Side-chain edits in a minibinder directed at a mycobacterial ferredoxin

A cysteine set in a glycine-containing loop was the most distinctive residue of the site, a surface made mostly of loops and bordered by acidic side chains. The target was a (2Fe-2S) ferredoxin from Mycobacteriaceae, and the binder was a helical miniprotein of 90 residues. Every verdict on binding rested on calculations from predicted structures, so neither structures nor outcomes were measured.

The target sequence was: MTDPQAPGSGAAVTEPGEAQGTITIKLDGQTASVSTRPGETLLESARRAGMGPPFSCEAGNCGTCMALVTDGAATMRVNDALTEDEVADGYVLTCQAVPDTTSVSVTYDD

The starting binder sequence was: QNYIKFFKKLIKILKKLGLPKYAKQIEGEAEFAKQPPSKSHLRRLERIKKRFERLFKKHVKDPKKARLAINLLKQAFNSMIEEIRRRLRQ

The predicted pose of the binder on its target:
């Protein structure tokens, strides 16, 4: 069991059941966490957290939903917008990115 | 709204420069601007403006054409940022 040690104020809700994963989202100085759902993109998680993340095409070709992964990993279904350097730096298209790890942290505020 | 005309001009120039992927991304920013204004959107637009400035410098080999594209980028984004600021003050 990992300890949450991050500073900051966010509501984390852990539901009973299978092993829990957590998505933590930072947007405009605010941080919130939600439990993972299978197949849910990071953008969908941010919406479920009530944050109003940026989006446009939701198809992987516009880049409007890009954010920086600061902890954990996620895989994009489609990436027609980010350069290889941006992906190497940890950026993902949140409309296409599904968590690879139990916990993922992402910031729109980089 | 003046920023729409600047965005259309920027998109047109990017297509002429052989950068249709960046034109599509700029269209995405103009489309998201139709959402209700917010302070987070303003901060994001400043970051995205700097991102495209770097991308144009990297991918437009002619320095004069790169400077032209960057100037158009600044016109478009600064105009949109000012319009959103006005709406937030209301």

In the starting model, the binder met the target through its second and third helices. The second presented Lys24, Gln25 and Phe32, while the third presented Ser40, Arg43, Arg44, Arg47, Arg51 and Lys58. A script chose the edits, all of them in the binder, and each variant was built on the running best, initially the starting design.

The first variant combined Arg44Lys with Leu68Glu. Arg44 had rested against target Pro54 and Thr64 and hydrogen-bonded to the Thr64 backbone, whereas Leu68, in the fourth helix, had no persistent target contact. Set against the running best, the variant was inferior in predicted binding. Lys44 still touched Thr64 but left Pro54 and bonded instead to the backbone of target Met66. Binder Lys24 also lost target Asn61, while binder Arg51 gained packing against target Glu86. Either edit could have caused the decline.

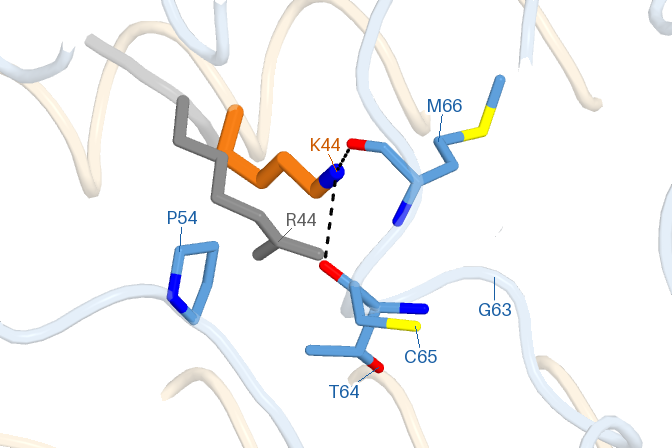
Arg44Lys near target Pro54, Thr64 and Met66, with the old side chain in gray, the new one in orange and target residues in blue. These views use one predicted model apiece and draw its polar contacts as dashes; the description keeps to bonds found in a majority of the models.

Arg51Tyr replaced an arginine that lay against Met66, on a target strand, and formed a salt bridge with Glu86, on a target helix. Bearing this edit, the binder was predicted to bind far less strongly. No reliable arrangement of the complex emerged. Tyrosine offers packing surface but no positive charge, so loss of the salt bridge was a plausible cause.

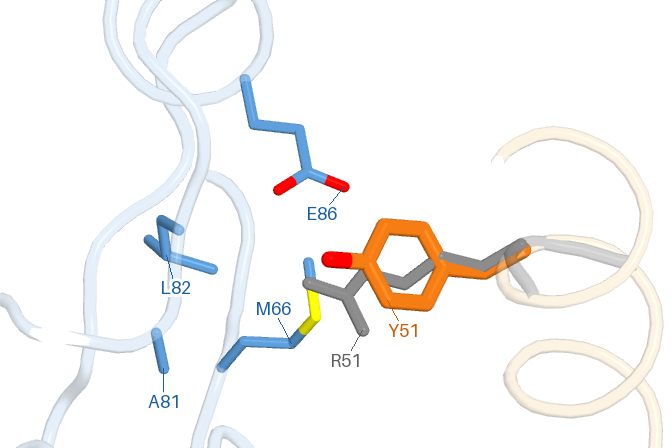
Arg51Tyr laid onto the earlier design's pose, beside target Met66 and Glu86.

Gly28Gln was paired with Arg51Glu. Gly28, in the second helix, had only grazed target Ser56, Cys62 and Thr64, while Arg51 had engaged target Met66 and Glu86. Modelling suggested that the pair greatly loosened binding, and the binder could not be placed with confidence. Glutamate may have repelled Glu86, and glutamine may have crowded the target loop, but their effects were not separated.

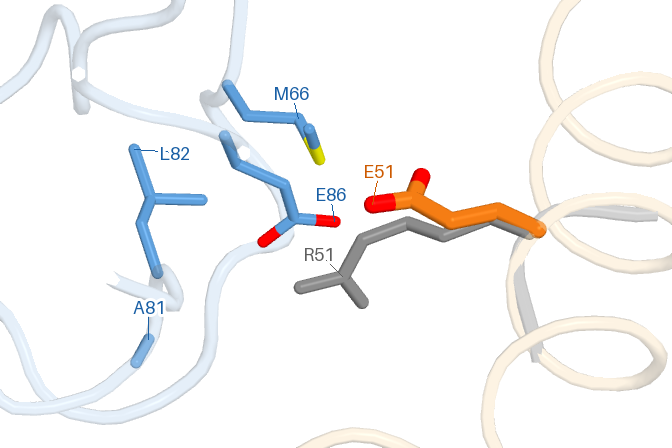
Arg51Glu superimposed on the earlier design's pose, with target Met66, Ala81, Leu82 and Glu86.

Lys24Ser and Arg51Leu together altered the lysine touching target Asn61 and the arginine spanning target Met66 and Glu86. Computed affinity stood far below that of the running best, with no trustworthy pose. Leucine could in principle suit a methionine neighbour, but it cannot pair with a carboxylate. Shortening Lys24 may also have contributed.

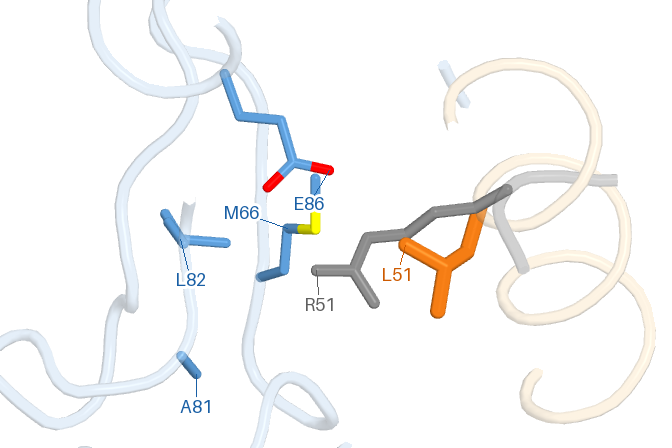
Arg51Leu among target Met66, Ala81, Leu82 and Glu86.

Arg47Ala was combined with Arg51Ala. Arg47 had held the target's C-terminal end, bonding to the Tyr108 backbone, lying against Asp109 and Asp110 and forming a salt bridge with Asp110; Arg51 had paired with target Glu86. Once both were truncated, the binder was expected to grip far more loosely. Its position became uncertain, perhaps because separate acidic patches lost their partners at once.

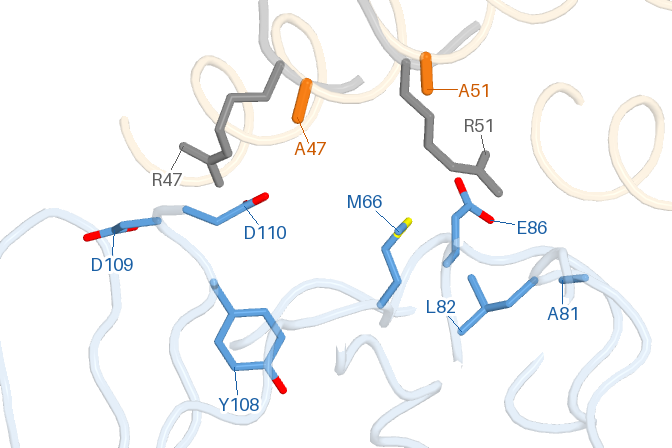
Arg47Ala and Arg51Ala laid onto the earlier design's pose, with target Met66, Glu86, Tyr108 and Asp110.

Arg51Ile put a branched hydrocarbon where arginine had met target Met66 and Glu86. Compared with the running best, its predicted binding was greatly inferior, and no dependable complex formed in the model. Together with the tyrosine result, this suggested that nonpolar bulk could not replace the charge and reach of arginine.

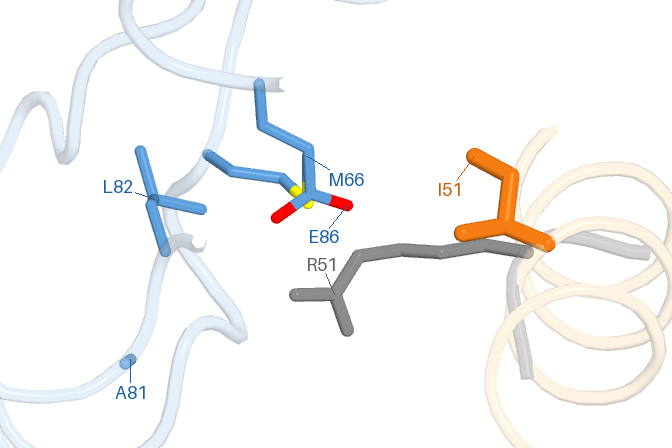
Arg51Ile overlaid on the earlier design's pose, near target Met66 and Glu86.

Gln25Glu changed a residue that nestled against target Cys62 and Ala81 and hydrogen-bonded to the Ala81 backbone. With this edit, the binder was computed to bind much less strongly, and its contacts could not be assigned. Glutamate has nearly the shape of glutamine, so the likely faults were the missing amide donor and a negative charge brought to an acidic surface.

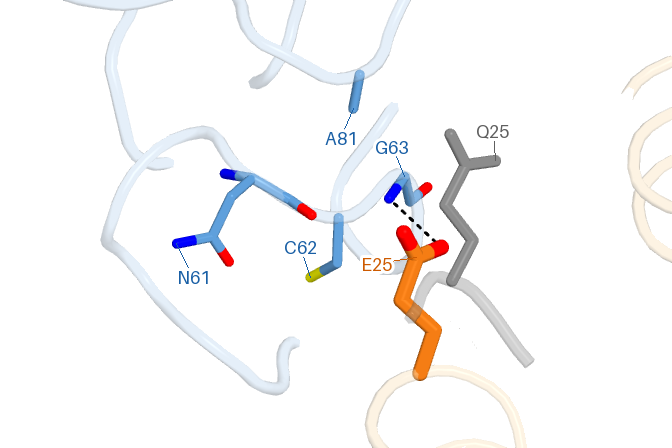
Gln25Glu beside target Asn61, Cys62, Gly63 and Ala81.

Phe32Ile removed the aromatic ring that lay on target Pro54 and Thr64. The calculations suggested much looser binding than in the running best and gave no convincing placement. Aromatic faces pack well against proline, and the shorter, branched isoleucine probably could not cover the same surface.

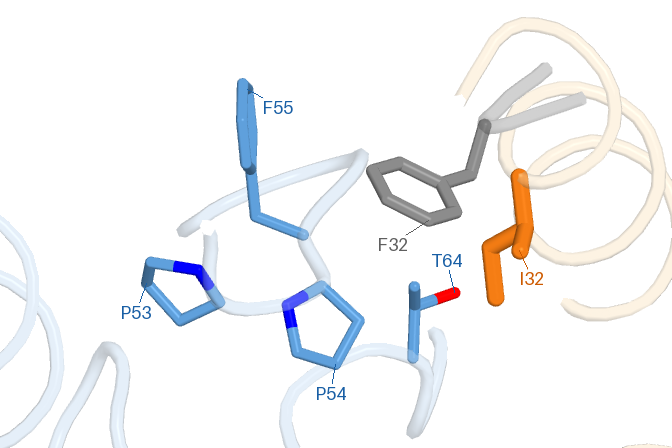
Phe32Ile with target Pro53, Pro54, Phe55 and Thr64.

Arg47Asp reversed the charge of the residue contacting target Tyr108, Asp109 and Asp110. Predicted affinity afterwards lay far below that of the running best. The pose was unresolved, but repulsion from the target's terminal aspartates and loss of the backbone hydrogen bond offered a reasonable explanation.

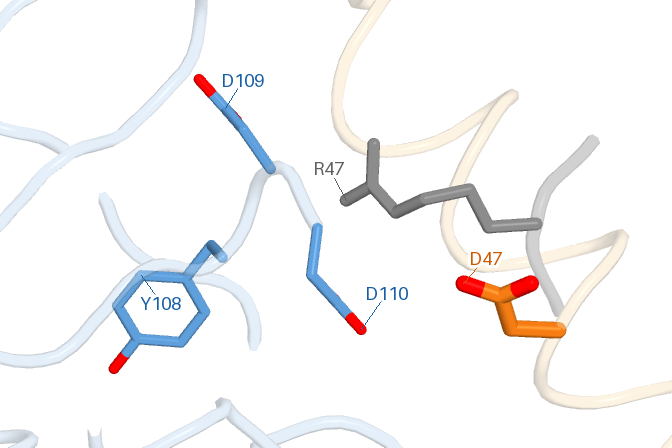
Arg47Asp near target Tyr108, Asp109 and Asp110.

Gln25Met exchanged the amide that met target Cys62 and Ala81 for a nonpolar chain of similar length. With the edit made, the binder was expected to hold the target more loosely. Methionine preserved the packing on both residues but lacked the bond to the Ala81 backbone, and binder Arg51 gained packing against target Glu86. The hydrogen bond therefore appeared to add something that shape alone did not.

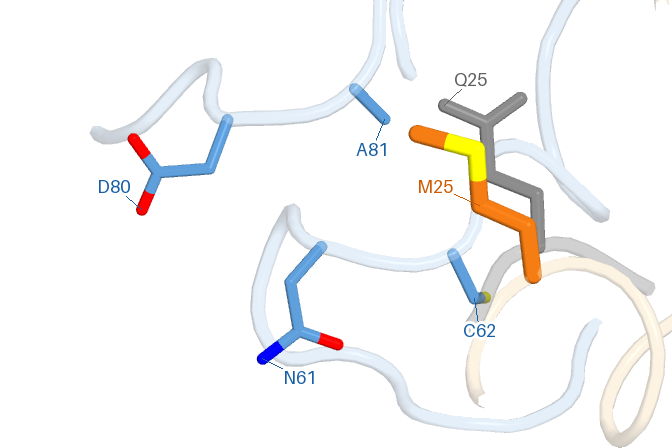
Gln25Met with target Asn61, Cys62, Asp80 and Ala81.

Gln25Lys and Arg47Asn changed both the partner of target Cys62 and Ala81 and the partner of the target's acidic tail. Against the running best, this variant's computed binding was far inferior, and the model settled on no credible pose. Lysine may have fitted the glutamine's niche poorly, and asparagine lacked the charge to pair with target Asp110, but neither edit could be singled out.

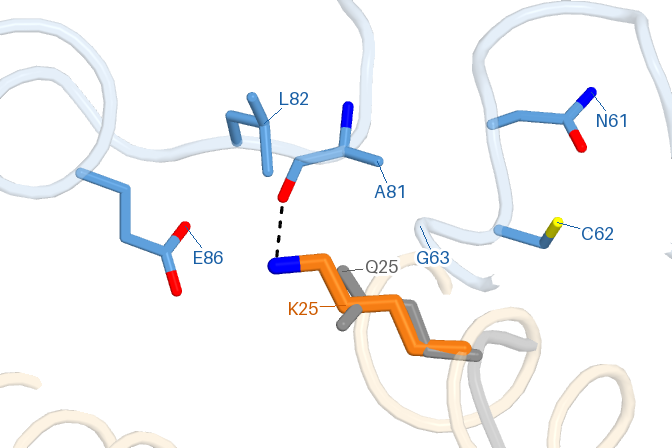
Gln25Lys with target Cys62, Ala81, Leu82 and Glu86.

Arg44Lys and Arg47Lys conserved the charge at the positions facing target Pro54 and Thr64 and target Tyr108 to Asp110, respectively. Bearing both edits, the binder was predicted to bind far more strongly, and it became the running best. Lys44 retained the arginine's contacts, while Lys47 kept the Tyr108 backbone bond and Asp110 salt bridge but shed its packing. New hydrogen bonds joined the backbone of binder Gly28 to target Ser56, binder Glu29 to target Thr64, and binder Gln35 to the backbone of target Phe55. Binder Ser40 lost its backbone bond and packing with target Asp28. The slimmer lysines may have let the second helix settle more closely, although the credit belonged to the pair.

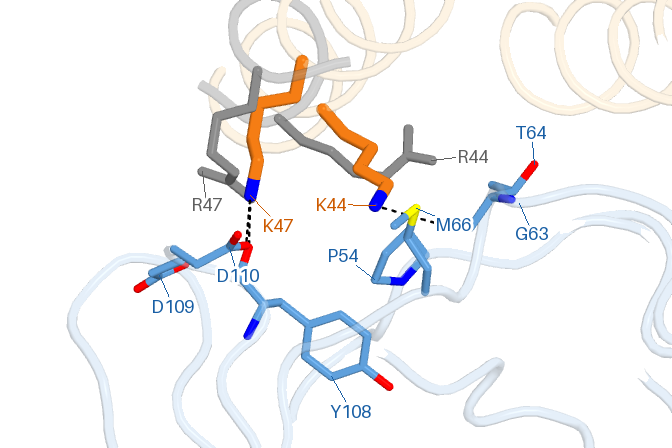
Arg44Lys and Arg47Lys with target Pro54, Thr64, Met66, Tyr108 and Asp110.

With both lysines carried forward, Phe32Tyr added a hydroxyl to the ring covering target Pro54 and Thor64. The modelled complex suggested essentially unchanged binding, and the edit was not kept. Tyrosine lay against the same residues, supporting the inference that the aromatic ring was what mattered.

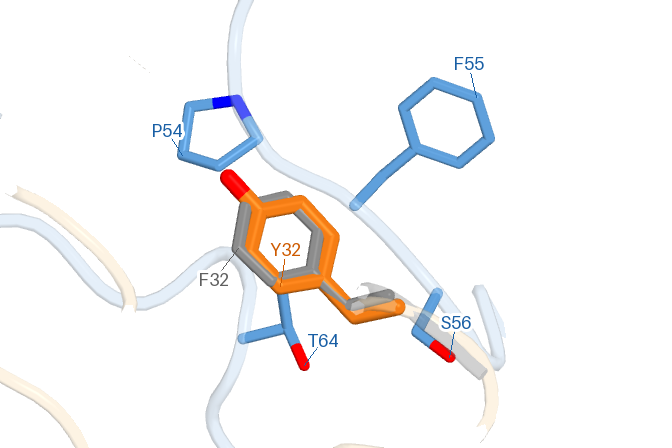
Phe32Tyr beside target Pro54, Phe55, Ser56 and Thr64.

Phe7Ile altered a first-helix residue with no sustained target contact. Computed affinity fell far below that of the running best. Isoleucine made no lasting contact either, so the interface did not explain the result.

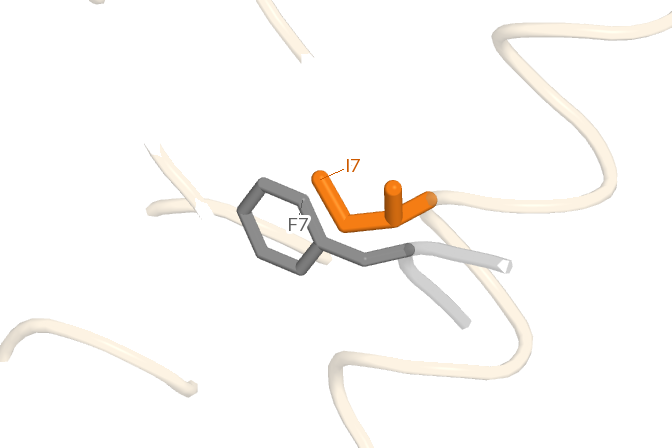
Phe7Ile, with no target residue close enough to be drawn.

Lys24Thr shortened and neutralised the side chain resting on target Asn61. Once it was made, the binder was predicted to grip much more loosely than the running best. Threonine still touched Asn61, leaving the loss unexplained by the contacts.

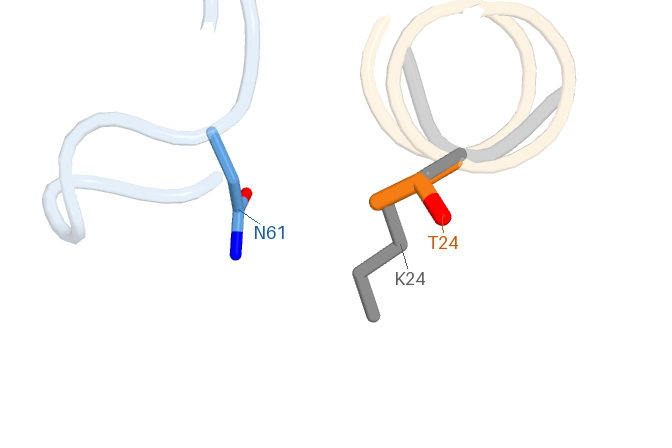
Lys24Thr beside target Asn61.

His41Gln changed a third-helix residue that did not consistently touch the target. Set against the running best, the variant showed superior predicted binding and took its place. Glutamine likewise had no regular target partner, so any benefit was presumably indirect, perhaps through the neighbouring binder residues Ser40 and Lys44.

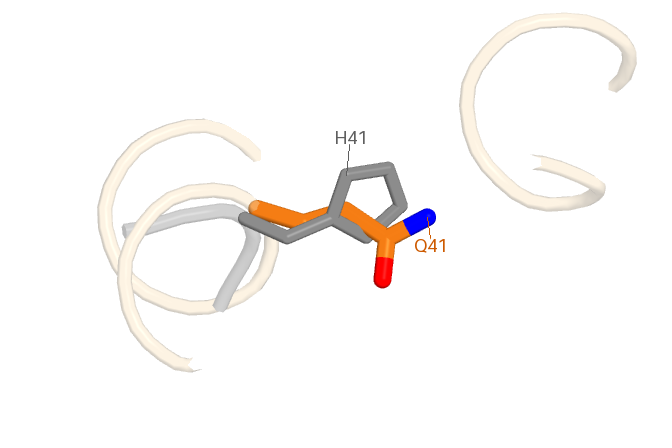
His41Gln, with no target residue near enough to appear.

On the design now carrying Gln41, Ser40Thr added a methyl group to a residue that hydrogen-bonded to target Asp28. The edited binder was computed to bind with about the same strength, and serine was retained. Threonine kept the bond and added packing on Asp28, which suggested that either small hydroxyl residue would serve.

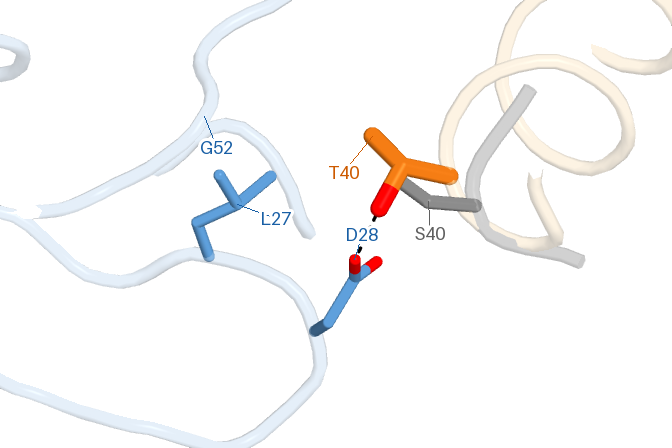
Ser40Thr with target Leu27, Asp28 and Gly52.

Phe7Ile was then made in the Gln41 background, where Phe7 again lacked a steady target partner. Modelling indicated no appreciable change in binding, and the edit was not adopted. Isoleucine also stayed out of regular contact. The earlier penalty may have depended on the background or reflected variability in the predictions.

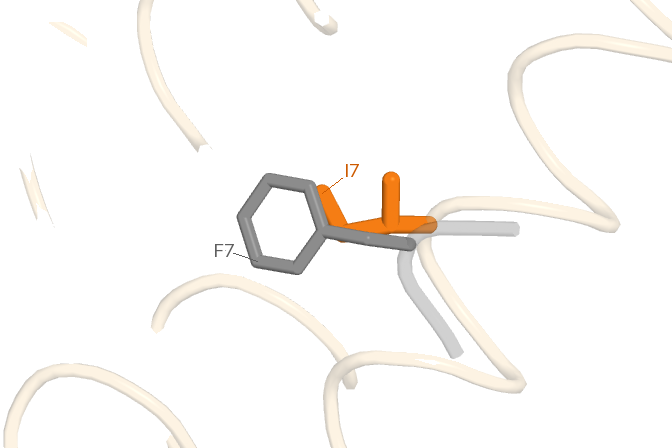
Phe7Ile in the binder, with no target residue within drawing range.

Lys24Thr was also repeated in this background, replacing the lysine that lay against target Asn61. Predicted affinity stood about level with that of the running best, which remained in place. Threonine touched Asn61 as before, so the contacts did not account for the differing outcomes, and no general need for lysine could be inferred.

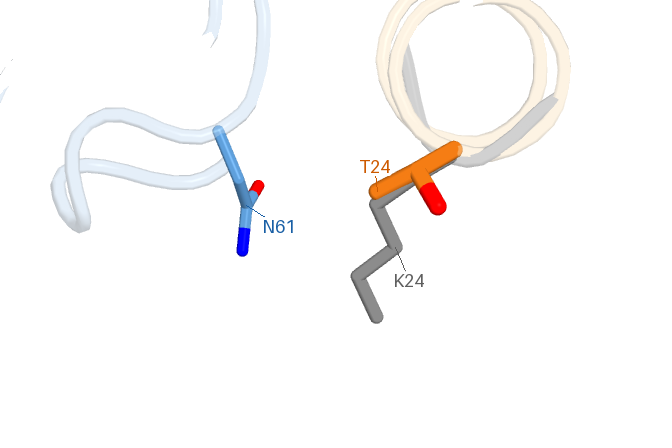
Lys24Thr shown with target Asn61.

The best design overall carried His41Gln, Arg44Lys and Arg47Lys. Its predicted binding was far better than that of the starting design, and its interface was modelled with confidence.

Its sequence was: QNYIKFFKKLIKILKKLGLPKYAKQIEGEAEFAKQPPSKSQLRKLEKIKKRFERLFKKHVKDPKKARLAINLLKQAFNSMIEEIRRRLRQ

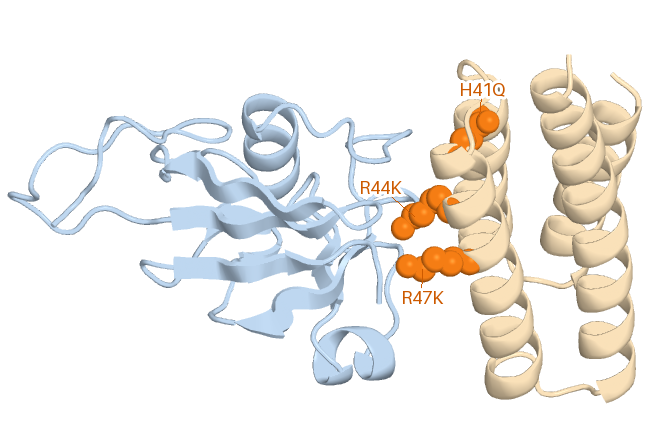
The whole final complex, with the target in pale blue, the binder in pale orange and the side chains that differ from the start as orange spheres.

Taken together, the predictions favored a binder that met the target's acidic border with positive charges. The best-supported was binder Arg51, which in the final model lay on target Met66, bonded to the backbone of target Ala81 and paired with target Glu86. Lysines were favored as a pair at binder positions 44 and 47, the former reaching the backbone of target Thr64 and Met66, and the latter target Tyr108 and Asp110. Binder Arg43 and Lys58 formed salt bridges with target Asp28 and Asp85, respectively, although neither was tested by an edit.

Against the target's loops, the predictions favored a glutamine at binder position 25 for packing and backbone hydrogen bonding, and an aromatic ring at 32. Binder Gly28, Glu29 and Gln35 supplied further hydrogen bonds. Serine or threonine sufficed at 40, glutamine was preferred to histidine at 41, and the evidence at 7 and 24 was mixed. The predictions argued against acidic residues at 25 or 47, a purely nonpolar substitute at 25, loss of the ring at 32, and any of the uncharged or acidic replacements tried for Arg51.